# Tuning a nanobody against an ArsR family regulator

The starting design is a 118-residue nanobody (VHH) that sits against an ArsR family transcriptional regulator from an unclassified Aquabacterium, using all three CDRs and part of its framework.

Target sequence: MNVSASVAKIVGVLSCYLRQNPLASDTLVGIAQWWLKSDEVSLVDLAHALKQMEQAGVIEASNAADGQVRYRRTGLNAKVDEALDRFIADS

Starting design: EVQLQESGGGLVQAGGSLRLSCAASGSISSYDTLGWYRQAPGKQREVVAVIYSDGDTDYVDSVKGRFTISRDNAKNTVYLQMNSLKPEDTAVYYCNVATFRGGIRQEWGKGTLVTVSS

Co-folded model of the target and the binder:
């Protein structure tokens, strides 16, 4: 299985979601269930996609008061918008 | 499920200030985000400012340094202080509260018009 191709598709879907829902924030499991809405998404592949987006500076992890880690876009600025659009185009 | 009502909009000259208020019919403390959006004529609604549940705030580039979002949980009210207003800020401003856990659940106000004349 080509993990890189699957991860690229997930990155594109997440990027589109964050363009439409710029304030969205959820845990890894919540993103799989509610952003991707797919039973077929590997949590390992999702974790890789989130790491790639984190390294690109477009997603950040935050610690909720209950100790859960949630992911959200790093900023509401044009730089992040452009990066998300590039991910959508490349997926 | 809360209901939101914005107030404080109006006509103001460029360089002026306005403070928008968003009164909620119930507690706003349980939402993941509190925010302001705006929609200018002929444009899509865009986010302006957000308060996250961890207390962090963020702003779209065009308003950074000029707008400040805040809240008063005891009054169930969200505010947007708008300084150094420009004609480009002319829009209907909407208050939003949202939770993203278990899917998107959000509530919108009806909007308040801000007109900035040159």
């Amino acid at each position: 299985m080509n993990v890189s191709a699957s991860v690229a598709k997930i990155v594109g879907v997440l990027s589109c979601y964050l363009r439409q829902n710029p304030l969205a924030s959820d845990t890894l499991v919540g993103i799989a269930q509610w952003w991707l809405k797919s039973d077929e998404v590997s949590l390992v592949d999702l974790a890789h996609a989130l790491k790639q987006m984190e390294q690109a500076g477009v997603i950040e992890a935050s610690n909720a008061a209950d100790g859960q880690v949630r992911y959200r876009r790093t900023g509401l600025n044009a730089k992040v918008d452009e990066a998300l659009d590039r991910f959508i185009a490349d997926s | 499920e809360v209901q939101l009502q914005e107030s404080g909009g109006g006509l103001v000259q460029a360089g002026g200030s306005l403070r928008l208020s968003c009164a909620a019919s119930g507690s706003i403390s349980s939402y993941d985000t509190l925010g302001w959006y705006r929609q200018a004529p002929g444009k899509q609604r865009e986010v302006v400012a957000v308060i996250y549940s961890d207390g962090d705030t963020d702003y779209v580039d065009s308003v950074k340094g000029r707008f400040t979002i805040s809240r008063d949980n005891a009054k169930n009210t969200v505010y947007l202080q708008m300084n150094s207003l420009k004609p480009e800020d002319t829009a209907v401003y909407y208050c939003n509260v949202a939770t993203f856990r278990g899917g998107i659940r959000q509530e919108w106000g009806k909007g308040t018009l801000v007109t900035v004349s040159s």

Numbering is sequential along each chain, with no antibody scheme. Binder Thr33, Tyr37, Val47, Val50 and Phe100 gather around Leu23 in a target loop. In CDR2, Tyr52 rests on target Arg72, while Asp54 and Asp56 form salt bridges with it. Binder Asp58 and Asp61 meet the target's Leu76 to Ala78 stretch, and CDR3 reaches target Tyr17, Asn21 and Arg70.

All structures and binding effects here are computed and would need experimental confirmation. Each step is compared with the working design, meaning the best so far, and substitutions carry forward only where stated.

## 1. D56E

Binder Asp56 in CDR2 forms a salt bridge with target Arg72. Per the model, D56E probably leaves recognition of the target intact, and the working design keeps aspartate. Glu56 only grazes the arginine, which suggests that this particular bridge contributes little.

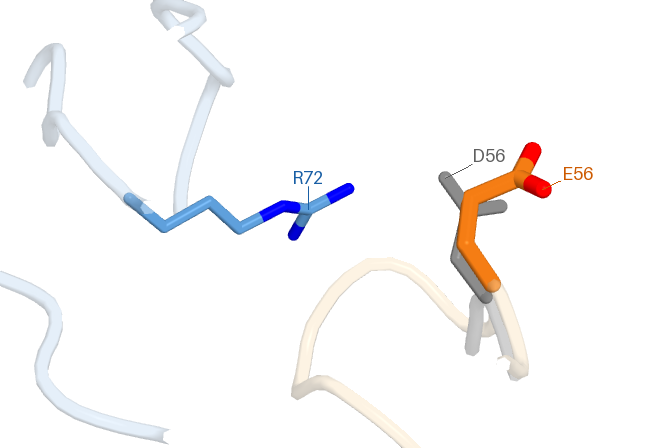
D56E beside target Arg72, with the old side chain gray, the new one orange and the target blue. Here and below, any dashes link polar atoms that lie close in one sampled model; only those that persist from model to model count as bonds in the text.

## 2. D58R+A98G+Q106R

Binder Asp58 in CDR2 touches target Leu76 and hydrogen-bonds to its backbone, while Ala98 and Gln106 in CDR3 have no stable contacts. According to the prediction, this combination makes the binder worse at holding the target. No reliable pose emerges, so contacts cannot show which substitution is responsible.

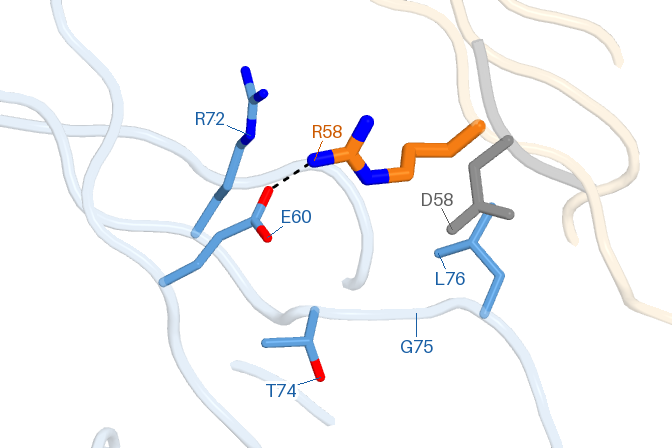
D58R with target Glu60, Arg72, Thr74, Gly75 and Leu76.

## 3. V50R

Binder Val50 in CDR2 lies against target Leu23. With V50R, binding drops sharply, per the model. The variant cannot be placed with confidence, but a long, charged side chain probably fits poorly against this hydrophobic spot.

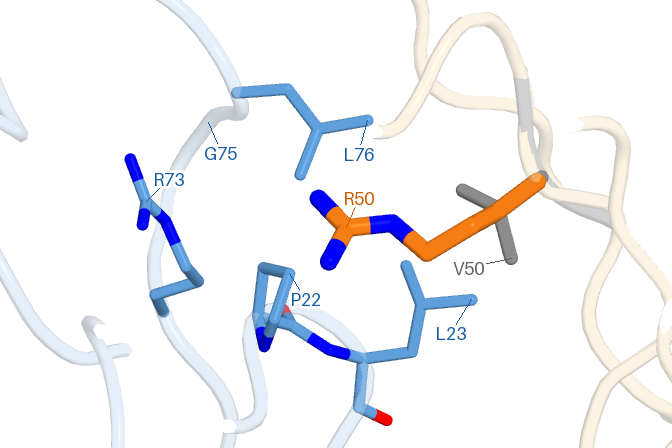
V50R laid onto the earlier design's pose, with target Pro22, Leu23 and Leu76.

## 4. A98G+F100H+Q106R

All three positions are in CDR3, where Phe100 touches target Leu23 and Ala24, and Ala98 and Gln106 lack consistent partners. The trio is a predicted improvement and enters the working design.

Binder His100 meets target Asp26 and hydrogen-bonds to Arg70. Binder Arg106 lies against target Leu23 and bonds to its backbone, while Gly98 makes no lasting contact. The like-charge encounter between binder Arg101 and target Arg70 disappears, as does some packing by binder Thr33 and Ile104. Better polar matching may explain the gain, though no substitution is isolated.

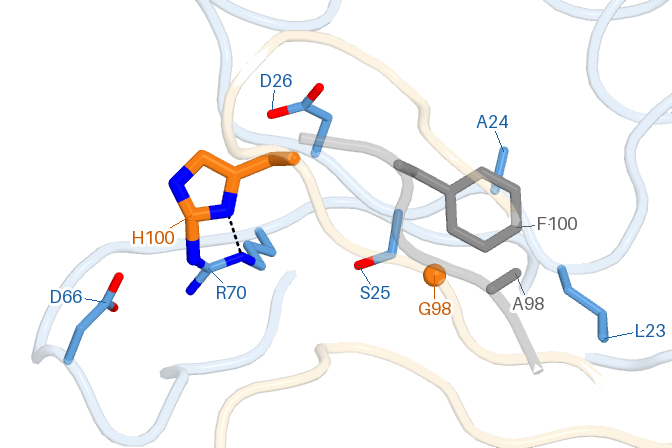
F100H and A98G with target Leu23, Ala24, Asp26 and Arg70.

## 5. G35I

Binder Gly35 in CDR1 just brushes target Leu23. Swapping in G35I is expected to weaken binding. Ile35 does reach the leucine, but binder Tyr37 loses it, and binder Val47 loses target Pro22 and Leu76. The added bulk seems to displace existing packing.

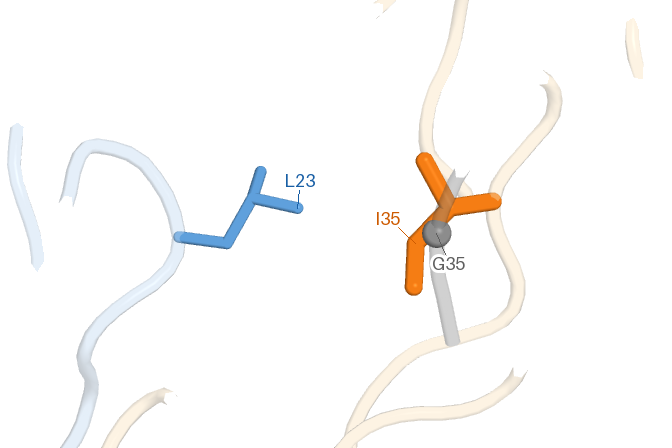
G35I beside target Leu23.

## 6. Y52D+D58E

In CDR2, Tyr52 rests on target Arg72 and Asp58 bonds to the backbone of target Leu76. Under Y52D+D58E, the interaction is predicted to be strongly disfavoured. There is no dependable pose to inspect. An acid near arginine sounds attractive, but it may not replace the broad surface of a ring, and D58E could also contribute.

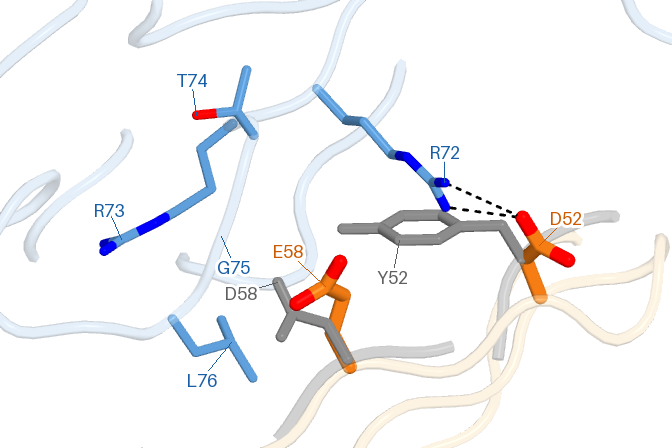
D58E and Y52D with target Arg72 through Leu76.

## 7. Y52D+G102V

Binder Tyr52 contacts target Arg72, and Gly102 in CDR3 skims target Trp34. Per the model, Y52D+G102V probably impairs recognition severely. The pose is again uncertain. Sharing Y52D with the previous step makes loss of the tyrosine the natural suspect, without clearing G102V.

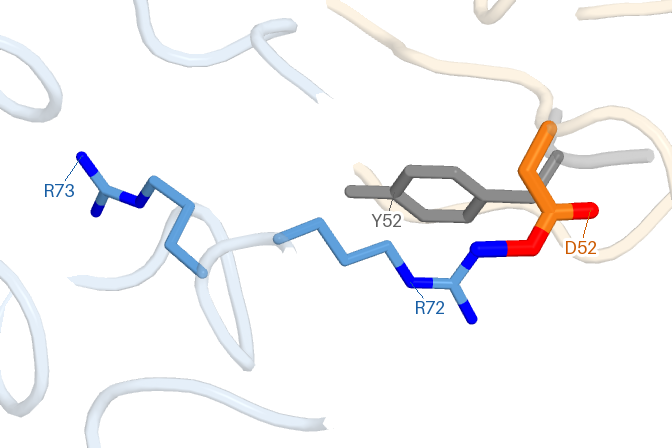
Y52D with target Arg72 and Arg73.

## 8. Y52R+D58E+G103R

Binder Tyr52 and Asp58 engage target Arg72 and Leu76 respectively, and Gly103 in CDR3 lightly touches target Trp34. According to the prediction, these substitutions make the binder far worse at holding the target. No trustworthy pose results. Repulsion between binder Arg52 and target Arg72 is plausible, as is simply missing the ring.

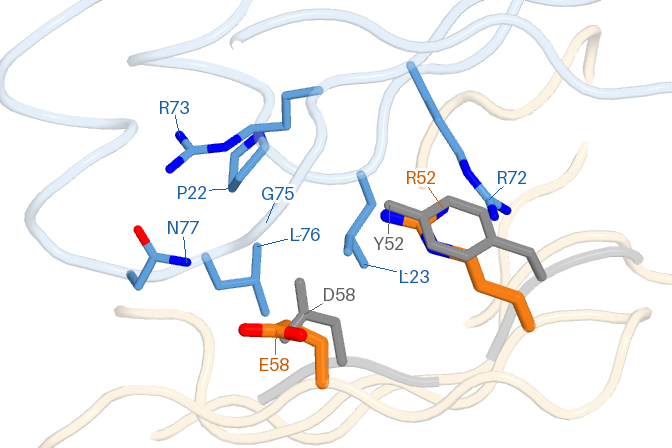
D58E and Y52R with target Leu23, Arg72, Arg73 and Leu76.

## 9. T33S

Binder Thr33 in CDR1 now makes only glancing contact with target Leu23. With T33S, binding rises substantially, per the model, and serine joins the working design.

Ser33 hydrogen-bonds to the backbone of target Leu23. Binder Asp32 gains a hydrogen bond to target Ser25, and binder Val50 reaches target Leu76, although binder Val47, Asp58 and His100 give up some contacts. Removing a methyl group while keeping the hydroxyl probably lets CDR1 settle closer to the loop.

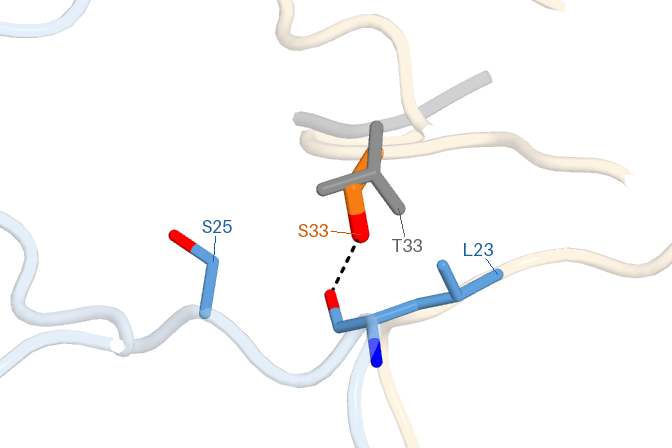
T33S with target Leu23 and Ser25.

## 10. V50I+G102Y

Binder Val50 sits against target Leu23 and Leu76, and binder Gly102 grazes target Trp34. V50I+G102Y is predicted to be a major setback. Ile50 keeps both leucines and adds target Pro22, Tyr102 finds no stable partner, and binder Asp54 loses a hydrogen bond to target Ser62. Crowding or lost glycine flexibility could matter, but the contacts hardly explain so large a drop.

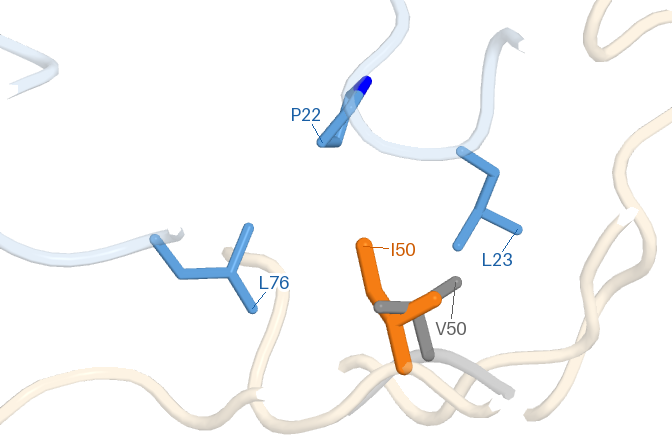
V50I with target Pro22, Leu23 and Leu76.

## 11. R105S

Binder Arg105 in CDR3 has no persistent target contact. Swapping in R105S is expected to leave an about equally good binder, and the working design is unchanged. Ser105 is similarly unengaged, though binder Arg101 picks up target Trp34. Position 105 appears tolerant.

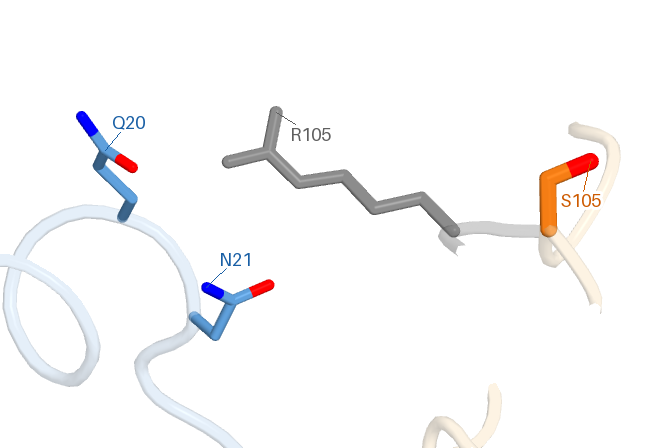
R105S with target Gln20 and Asn21.

## 12. G98K+R105T

Binder Gly98 skims target Leu23, Ala24 and Ser25, while binder Arg105 has no regular partner. Under G98K+R105T, the modelled interaction is heavily disfavoured. Lys98 presses on target Leu23, Thr105 stays free, and binder His100 regains a hydrogen bond to target Arg70. Since position 105 accepts serine, the likelier cause is a large, charged residue in a tight space at 98.

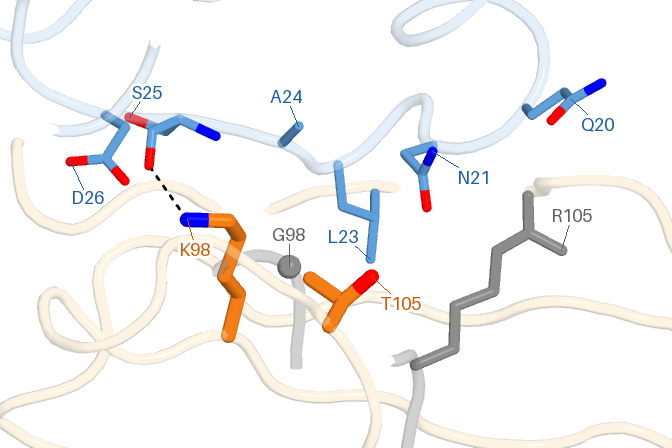
G98K and R105T with target Asn21, Leu23, Ala24 and Ser25.

## 13. Y52H+V97N+R105V

Binder Tyr52 now touches target Ser25 as well as Arg72. In CDR3, Val97 brushes target Leu23 and Arg105 is unengaged. Per the model, this set probably impairs recognition.

His52 keeps target Arg72 but loses Ser25, and the other two positions gain nothing. Binder Tyr37 also loses target Pro22, and binder Asp54 its bond to target Ser62. The smaller ring may span the site less well, though V97N could contribute.

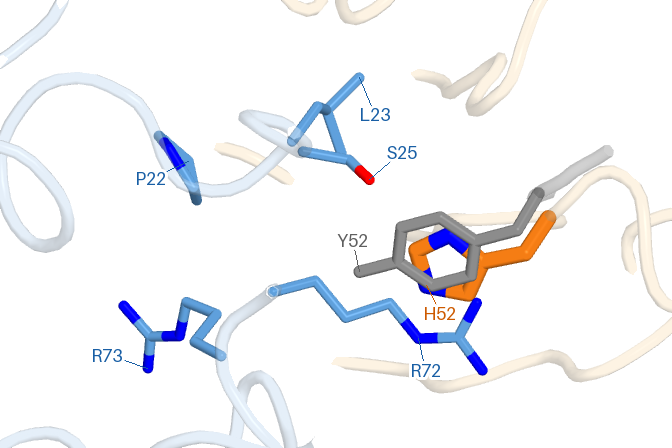
Y52H with target Pro22, Ser25 and Arg72.

## 14. D58R+R105H

Binder Asp58 by now only grazes target Thr74, Gly75 and Leu76, and binder Arg105 still lacks a partner. According to the prediction, D58R+R105H makes the binder better at holding the target, and both carry forward.

Arg58 forms a salt bridge with target Glu60, bonds to the Thr74 backbone and lies along Gly75 and Leu76, despite approaching the target's positive Arg72. Binder Asp56 no longer sits close to the like-charged Glu60, and binder Ser53 and Arg101 gain packing. His105 makes no stable contact, so Arg58 is the likelier contributor, although it is not isolated. D58R also appears in the predicted loss of step 2, so its value may depend on the surrounding sequence.

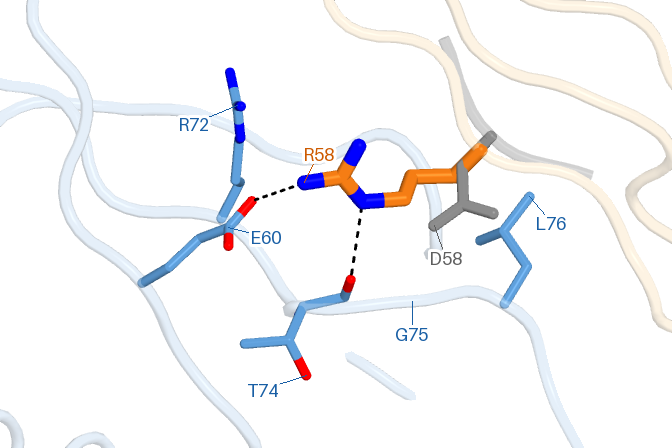
D58R with target Glu60, Arg72, Thr74, Gly75 and Leu76.

## 15. V50P+Y52H

Binder Val50 contacts target Leu23 and Leu76, and binder Tyr52 spans target Ser25 and Arg72. With V50P+Y52H, binding falls steeply, per the model. Pro50 retains both leucines, but His52 again misses Ser25. Among other shifts, binder Asp61 loses its bond to target Ala78, and binder Asp56 moves back near target Glu60. Proline may distort the binder's strand, compounding the loss of tyrosine.

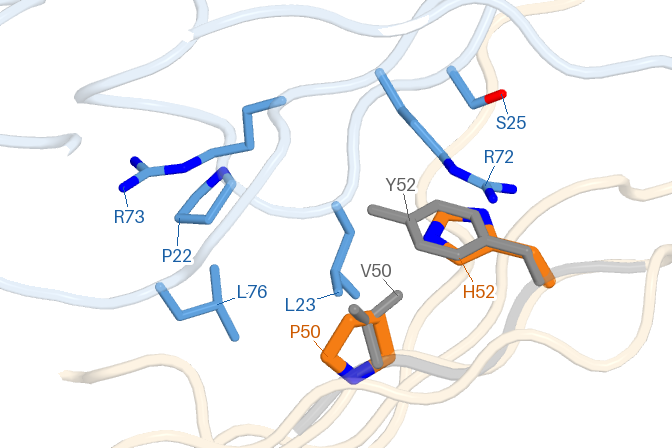
Y52H and V50P with target Leu23, Ser25, Arg72 and Leu76.

## 16. G98A+H100Y

Binder Gly98 lightly touches target Leu23 through Ser25, and binder His100 now just skirts target Tyr17, Asn21, Asp26 and Trp34. The pair is likely a large setback in predicted binding. The model settles on no clear pose. Both substitutions add bulk, so CDR3 may no longer fit against the target loop.

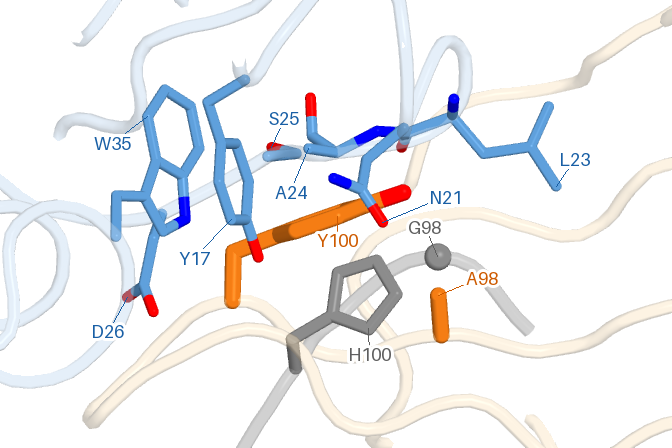
H100Y and G98A laid onto the earlier design's pose, with target Tyr17, Asn21 and Leu23 through Asp26.

## 17. D56I+Y59E+N96Y

In CDR2, Asp56 pairs with target Arg72 and Tyr59 brushes target Leu76 and Asn77. Asn96 in CDR3 grazes target Leu23. Swapping in all three is expected to leave a much weaker binder.

Ile56 cannot form the salt bridge, Glu59 stays peripheral, and Tyr96 presses on target Leu23. Some contacts appear elsewhere, but binder Tyr37, Val50 and Ser53 lose interactions with target Pro22, Leu76 and Ala65 respectively. Because step 1 gives up the same bridge harmlessly, crowding around Leu23 seems a better explanation.

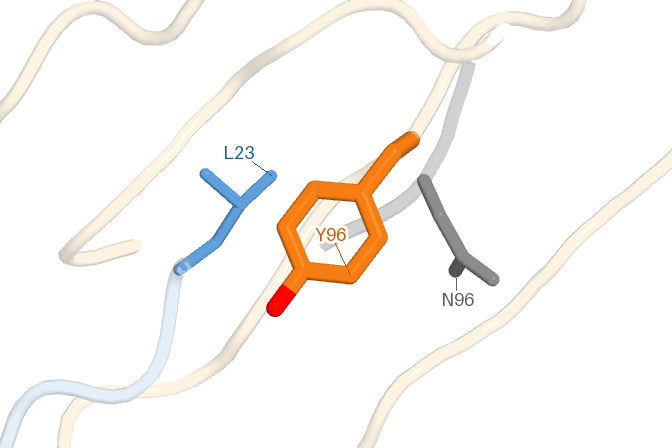
N96Y beside target Leu23.

## 18. Y52F+R101H

Binder Tyr52 rests on target Ser25 and Arg72. Arg101 in CDR3 forms a salt bridge with target Asp26, touches Trp34 and lies near Arg70. Under Y52F+R101H, the interaction is predicted to be disfavoured.

Phe52 keeps only target Arg72 and His101 only target Trp34, while binder Tyr37, Val50 and Ser53 lose the same contacts as in step 17. The missing hydroxyl, the missing salt bridge or both could be responsible.

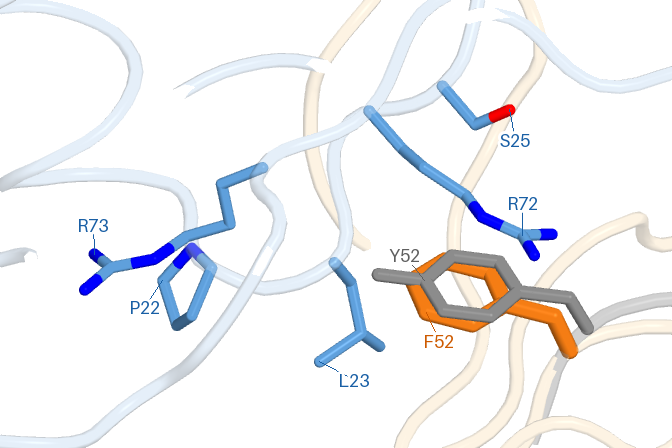
Y52F with target Pro22, Leu23, Ser25 and Arg72.

## The resulting design and what the target wants

The best design comes from step 14 and carries T33S+D58R+A98G+F100H+R105H+Q106R. It is predicted to bind far better than the start, with a confidently modelled interface.

Final sequence: EVQLQESGGGLVQAGGSLRLSCAASGSISSYDSLGWYRQAPGKQREVVAVIYSDGDTRYVDSVKGRFTISRDNAKNTVYLQMNSLKPEDTAVYYCNVGTHRGGIHREWGKGTLVTVSS

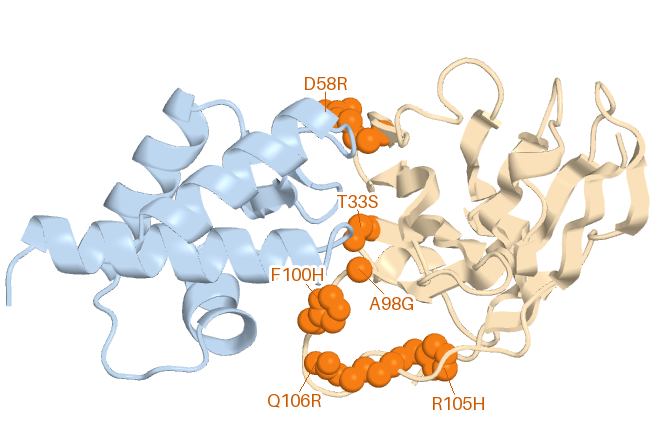
The whole final complex, with the target pale blue, the binder pale orange and side chains that differ from the start as orange spheres.

The predictions favor a snug hydrophobic patch, made of binder Tyr37, Val47 and Val50, against target Pro22, Leu23 and Leu76. Nearby they favor small residues: glycine at binder positions 35 and 98, and serine at 33 to bond with the Leu23 backbone. T33S is the only predicted gain traced to a single substitution.

Around that patch, they favor matched polar groups. Binder Asp32 bonds to target Ser25, binder Tyr52, Asp54 and Asp56 surround target Arg72, and binder Arg58 and Arg101 pair with target Glu60 and Asp26 respectively. Binder position 56 tolerates glutamate and 105 tolerates serine. Binder His100 and Arg106 lose their early hydrogen bonds, so their final roles are less clear.

The predictions argue against extra bulk or charge around target Leu23, even when it adds a contact. They also favor keeping binder Val50 and Tyr52: every variant replacing either fares worse in the model, although Tyr52 is never changed alone.